A phenylalanine on one strand of the target, the molybdopterin synthase sulfur carrier subunit, marked this binding site. It lay in a nonpolar patch bordered by lysines, an arginine and a proline-rich loop, and a 91-residue minibinder covered it mainly with its third and fourth helices. All structures and binding outcomes here were computed, not measured.

Target sequence: MRIIVKCFAGCKDAVGAASVEVDLPAGTTVGEAFAELVDAYPALASYDRSVMLAVNREYADRQSVLADGDELACIPPVSGGAESHPRR

Starting binder: DNRLLKLLEDKKELMKYIKKLRKEGKLMENAEKTYELFKEFAKKYGVDDPKVMKLASNIISFFRKGEITADEFVDLAEILLNFIVKLAKAQ

This is the structural model for those sequences.
Amino acid sequence: MRIIVKCFAGCKDAVGAASVEVDLPAGTTVGEAFAELVDAYPALASYDRSVMLAVNREYADRQSVLADGDELACIPPVSGGAESHPRR
Amino acid sequence: DNRLLKLLEDKKELMKYIKKLRKEGKLMENAEKTYELFKEFAKKYGVDDPKVMKLASNIISFFRKGEITADEFVDLAEILLNFIVKLAKAQ
């Protein structure tokens, strides 16, 4: 299946584009799709735990399953977005 | 049912206002007002999830720093308002 990834702010810098199309296996989840993006664009790794993900302009959890033609938005945290948050 | 219709109408009106600001080139000078409108919309419908106001503040900060365009501001605003609607419906 093919999805459209929309990258904002620091994510746009990490990918080098405002949007990219990505081919994924059918049944891929939001979390798995972001992991594939990190593999393709290693600079995204610093956002892995902090990035906000939306599907078709709606907030999505990482277990949500993607469908063909879906739009995945990657929205990083502001300033010092590489800051790790202690697991509590 | 009436609450859901009012919620969706309020979202629609706020999106229309933000798009008007973009069209007139007034988003930057009204950025703080849009933040307050996001906050008031969430509060009106009992939405207090910390991710909502975090996204709201991030949109303003990205825009003030020149990290997103006016078009991207509008896109993120829609994601934020849809998130508020989703949380309000879950109550």
């Amino acid at each position: 299946m093919r999805i459209i990834v929309k990258c904002f702010a620091g994510c746009k810098d990490a990918v080098g584009a405002a949007s990219v199309e990505v081919d994924l296996p059918a049944g891929t989840t939001v979390g798995e799709a972001f992991a594939e993006l990190v593999d393709a664009y290693p600079a995204l790794a610093s956002y892995d735990r902090s990035v906000m993900l939306a599907v078709n302009r709606e907030y999505a959890d990482r277990q949500s399953v993607l469908a063909d033609g879906d739009e995945l938005a990657c929205i990083p945290p502001v300033s010092g977005g590489a800051e790790s948050h202690p697991r509590r | 049912d009436n609450r859901l219709l009012k919620l969706l109408e309020d979202k629609k009106e706020l999106m229309k206002y933000i798009k008007k600001l973009r069209k007139e080139g007034k988003l930057m000078e009204n950025a703080e007002k849009t933040y307050e409108l996001f906050k008031e919309f969430a509060k009106k419908y009992g939405v207090d999830d910390p991710k909502v106001m975090k996204l709201a503040s991030n949109i303003i900060s990205f825009f003030r720093k020149g990290e997103i365009t006016a078009d991207e501001f509008v896109d993120l605003a829609e994601i934020l308002l849809n998130f508020i609607v989703k949380l309000a419906k879950a109550q």

Each variant was built on, and compared with, the parent sequence, meaning the best design up to that point. Residues belong to the binder unless marked as the target's.

## Variant 1: position 75

With glutamate in place of Asp75, the binder showed about the same predicted affinity as the parent sequence. The longer acid on helix 4 still touched target Phe8 and paired with target Lys6, but lost its salt bridge to target Arg57, apparently at little cost.

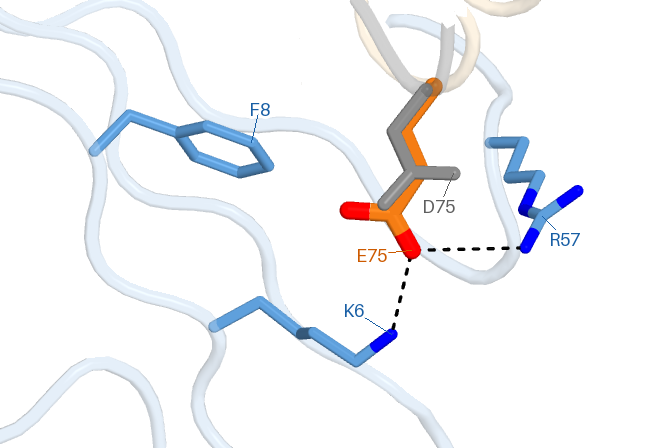
Glutamate (orange) in place of Asp75 (gray), with target Lys6, Phe8 and Arg57 in blue. Throughout, dashed lines are the polar contacts of just the one model drawn; a bond that most other predictions lack is treated as absent in the text.

## Variant 2: positions 72, 78 and 83

Given proline in place of Glu72, aspartate in place of Glu78 and tryptophan in place of Phe83, modelled recognition continued essentially unaltered. In a shifted pose, Pro72 kept target Phe8 but gave up the salt bridge to target Lys12. Asp78 still paired with target Arg57, and Trp83 reached target Met52 as well as Tyr59, so gains and losses may have cancelled.

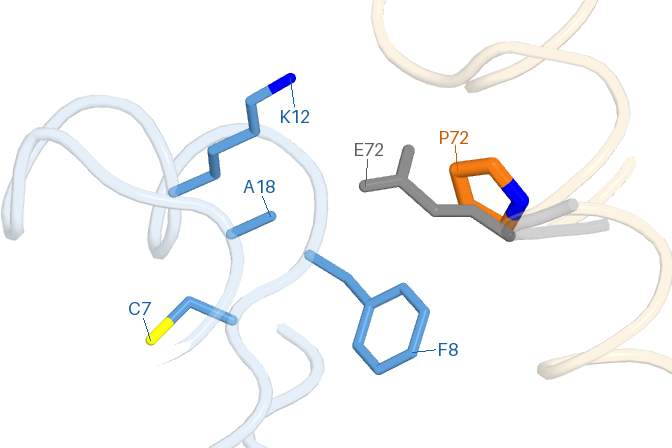
Proline in place of Glu72, near target Phe8 and Lys12.

## Variant 3: positions 58 and 65

Predicted affinity with aspartate in place of Asn58 and arginine in place of Lys65 increased, and both helix 3 mutations were carried forward. Asp58 stayed against target Val78 and added a hydrogen bond to its backbone, while position 65 still only grazed the target. Carboxylates accept backbone hydrogen bonds well, making that a plausible cause, though neither mutation was tested alone.

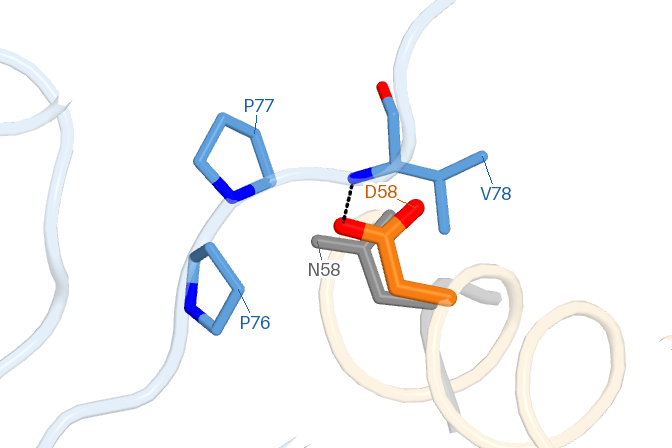
Aspartate in place of Asn58, beside target Pro76, Pro77 and Val78.

## Variant 4: positions 62, 75 and 79

With arginine in place of Phe62 and glutamine in place of both Asp75 and Ile79, the binder showed a large loss in predicted affinity. No reliable binding pose emerged. Phe62 had covered target Ala9, Pro76, Pro77 and Val78, and Ile79 had met target Ala54, Arg57 and Ile75, largely nonpolar surfaces that probably suited polar replacements poorly.

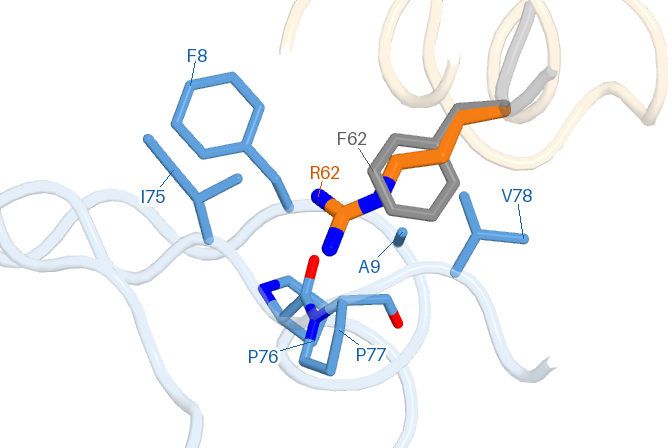
Arginine in place of Phe62, overlaid on the earlier pose, near target Ala9, Pro76, Pro77 and Val78.

## Variant 5: positions 67, 72 and 76

Given tyrosine in place of Glu67 and aspartate in place of both Glu72 and Leu76, modelled recognition deteriorated sharply. The binder could not be placed with confidence. Leu76 had rested on target Phe8 and Ile75, and burying a charge there was a likely culprit.

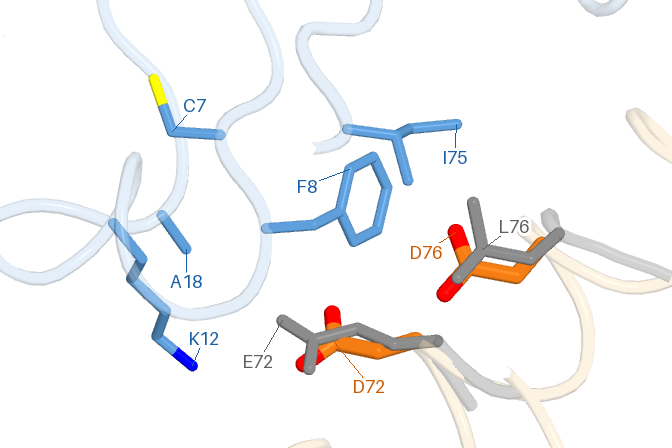
Aspartate in place of Glu72 and Leu76, with target Phe8, Lys12 and Ile75.

## Variant 6: positions 58, 62 and 78

Expected affinity with glutamate in place of Asp58, arginine in place of Phe62 and serine in place of Glu78 decreased greatly, leaving the pose uncertain. The mutations touched the hydrogen bond to target Val78, the aromatic cover on the target's prolines and a salt bridge to target Arg57, so blame could not be apportioned.

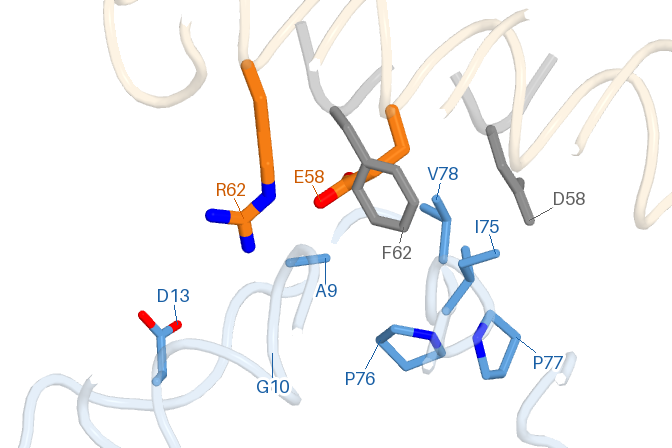
Arginine in place of Phe62 and glutamate in place of Asp58, near target Ala9, Pro77 and Val78.

## Variant 7: positions 65, 67 and 76

With tyrosine in place of both Arg65 and Leu76, and tryptophan in place of Glu67, the binder lost much of its predicted affinity. No convincing complex formed. Positions 65 and 67 had been peripheral, which suggested that Tyr76 fitted poorly against target Phe8 and Ile75.

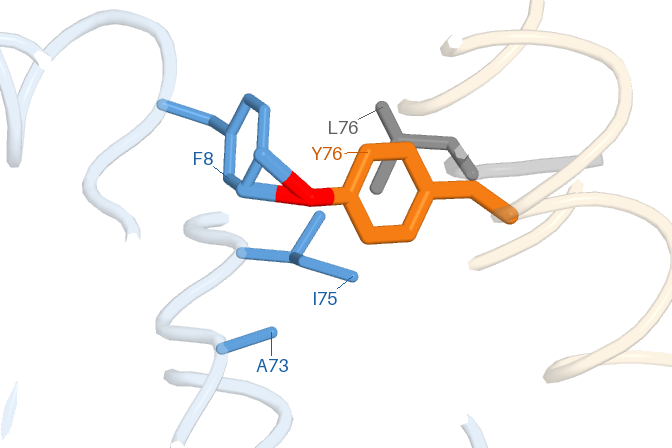
Tyrosine in place of Leu76, with target Phe8, Ala73 and Ile75.

## Variant 8: positions 61 and 79

Given phenylalanine in place of Ser61 and glutamate in place of Ile79, computed recognition deteriorated severely, with no dependable pose. Glutamate probably paid for shedding water beside target Ala54 and Ile75, although the new ring might also have crowded target Val78.

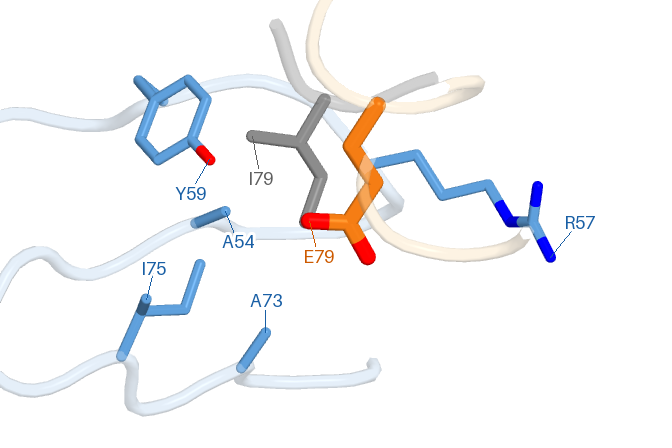
Glutamate in place of Ile79, near target Ala54, Arg57 and Ile75.

## Variant 9: positions 75 and 79

Predicted affinity with tryptophan in place of both Asp75 and Ile79 fell steeply. Both rings reached more of the target, and Trp75 hydrogen-bonded to target Glu71. However, Asp75's salt bridge to target Arg57 vanished and Phe62 left target Pro77, so the bulk may have disturbed the fit.

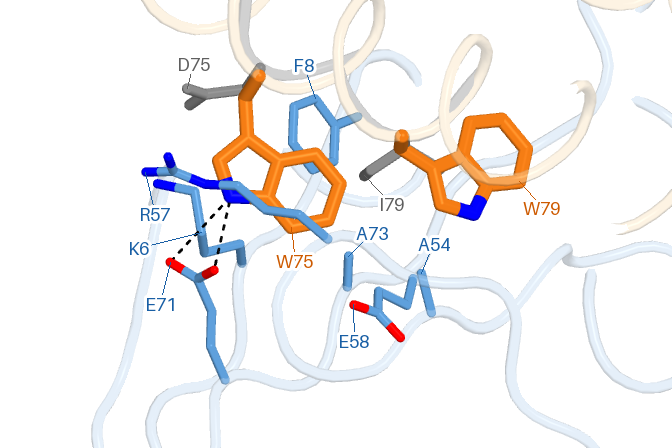
Tryptophan in place of Asp75 and Ile79, with target Phe8, Ala54, Arg57 and Glu71.

## Variant 10: position 76

With glutamine in place of Leu76, the binder showed a large loss in expected affinity. Glutamine kept target Phe8 but lost target Ile75, and Leu55 slid from target Met52 to Tyr59. This lone mutation implied a need for aliphatic packing here, consistent with the aspartate and tyrosine variants.

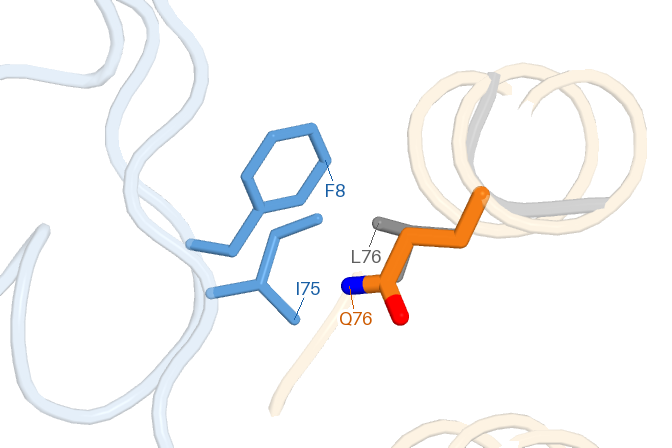
Glutamine in place of Leu76, beside target Phe8 and Ile75.

## Variant 11: positions 51 and 82

Given asparagine in place of Lys51 and aspartate in place of Asn82, modelled recognition worsened greatly. Asn51 settled on target Tyr59, and position 82 traded a hydrogen bond to the backbone of target Arg57 for a salt bridge. Asp75 lost its own bridge to that arginine, perhaps through competition, and Ile79 left target Ala54.

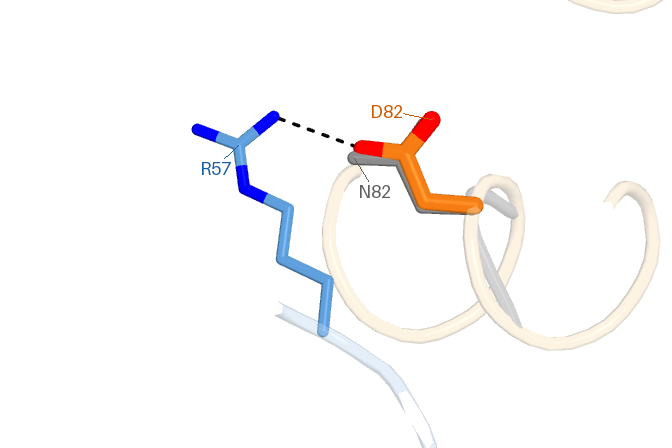
Aspartate in place of Asn82 beside target Arg57, with the old binder overlaid on the new pose.

## Variant 12: position 67

Predicted affinity with tryptophan in place of Glu67 decreased. This loop position had only brushed target Ala9 and Lys12. The ring now lay against that alanine, but Ser61 lost contact with target Val78, possibly outweighing the gain.

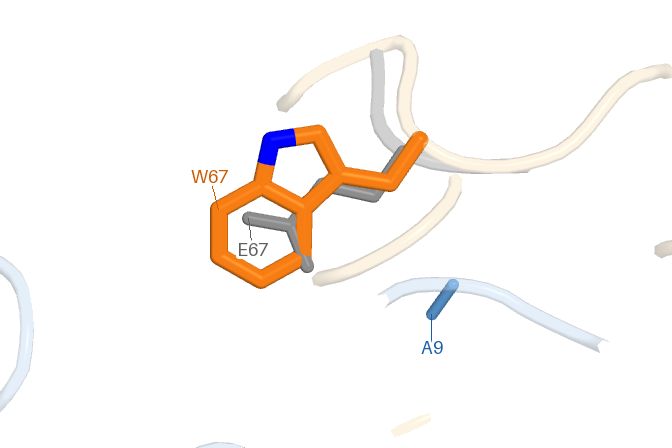
Tryptophan in place of Glu67, beside target Ala9.

## Variant 13: positions 51 and 55

With phenylalanine in place of Lys51 and tryptophan in place of Leu55, the binder showed a steep loss in computed affinity. Both rings met target Met52, previously Leu55's partner, and Phe51 also reached target Pro86. Glu78 no longer lay against target Arg57, hinting that crowding had unsettled the interface.

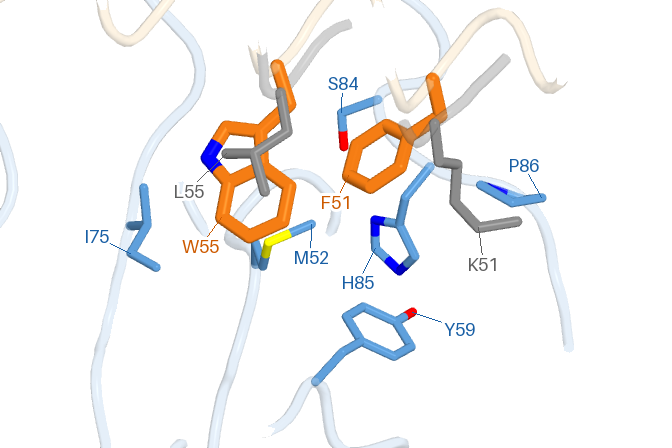
Phenylalanine in place of Lys51 and tryptophan in place of Leu55, near target Met52, Tyr59 and Pro86.

## Variant 14: positions 55 and 83

Given isoleucine in place of both Leu55 and Phe83, predicted recognition deteriorated sharply. Ile55 kept target Met52, Ile83 touched it alongside target Tyr59, and Ile79 lost target Ile75. These modest changes did not readily explain so large a drop.

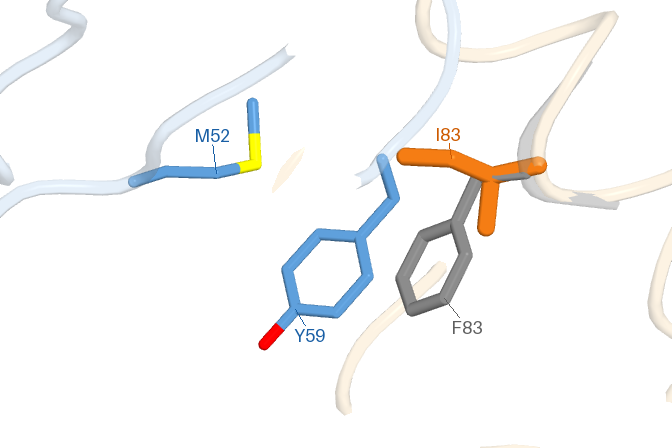
Isoleucine in place of Phe83, with target Met52 and Tyr59.

## Variant 15: positions 54, 58 and 75

Expected affinity with methionine in place of Lys54 and tryptophan in place of both Asp58 and Asp75 decreased greatly. Position 54 stayed marginal. The tryptophans spread across more surface but forfeited the backbone hydrogen bond to target Val78 and a salt bridge to target Arg57, apparently a poor exchange.

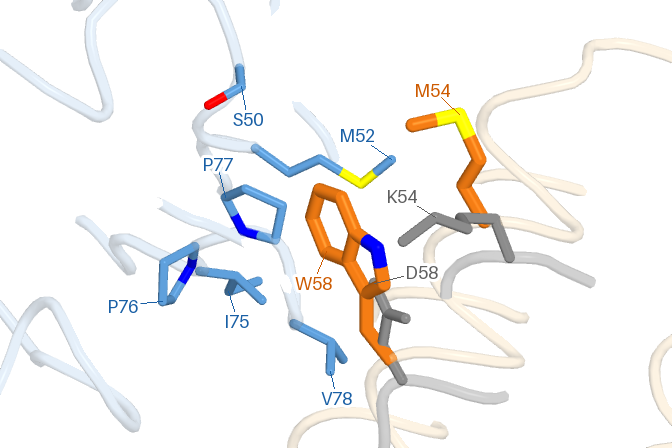
Tryptophan in place of Asp58 and methionine in place of Lys54, near target Met52, Pro77 and Val78.

## Variant 16: position 87

With valine in place of Leu87, the binder gained predicted affinity, and the mutation joined the parent sequence. Neither side chain made lasting contact with the target, so the interface offered no explanation.

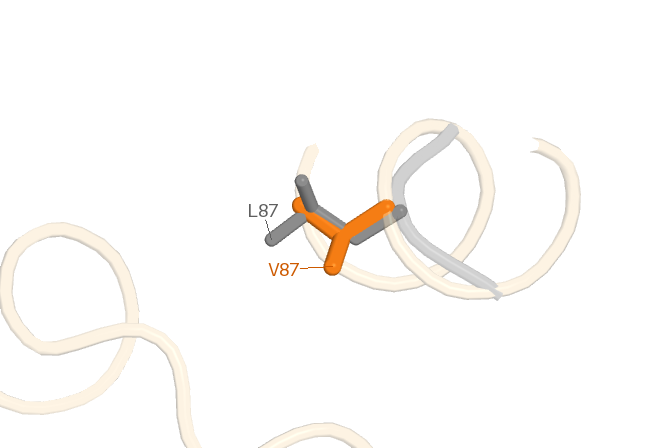
Valine in place of Leu87, with no target residue close enough to draw.

## Variant 17: positions 61, 83 and 86

Given isoleucine in place of Ser61, leucine in place of Phe83 and arginine in place of Lys86, modelled recognition improved, and all three were kept. The partners were unchanged: Ile61 met target Val78, Leu83 lay on target Tyr59, and Arg86 hydrogen-bonded to that tyrosine's backbone. A better nonpolar fit may have helped, but no single mutation could be credited.

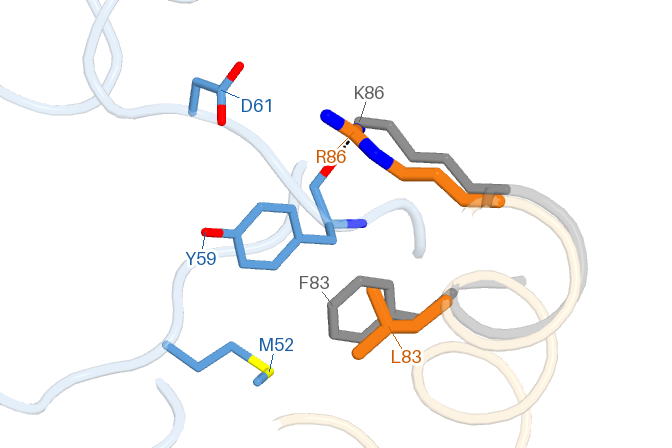
Leucine in place of Phe83 and arginine in place of Lys86, near target Met52, Tyr59 and Asp61.

## What the predictions favored

Variant 17 was the best design, carrying Asp58, Ile61, Arg65, Leu83, Arg86 and Val87. It was predicted to bind far better than the starting binder, through a confidently modelled interface.

Final binder: DNRLLKLLEDKKELMKYIKKLRKEGKLMENAEKTYELFKEFAKKYGVDDPKVMKLASDIIIFFRRGEITADEFVDLAEILLNLIVRVAKAQ

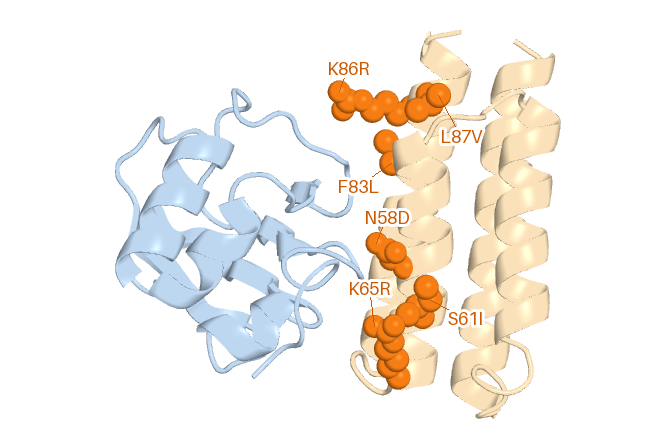
The final complex, with the target pale blue, the binder pale orange and side chains that differ from the start as orange spheres.

The predictions favored a nonpolar center, most clearly Leu76 against target Phe8 and Ile75. Combined mutations also pointed to keeping Ile79 by target Ala54 and Phe62 over the target's prolines. Aliphatic side chains at 55, 61 and 83 covered target Met52, Val78 and Tyr59, respectively.

Around that center, the favored design had acids at 72, 75 and 78 facing target Lys12, Lys6 and Arg57, with some latitude there. Asp58, Asn82 and Arg86 supplied hydrogen bonds to the target's backbone. The predictions argued against polar or charged residues at 62, 76 and 79, and against tryptophan at 55, 58, 67, 75 or 79, although most of those mutations were only tried in combination.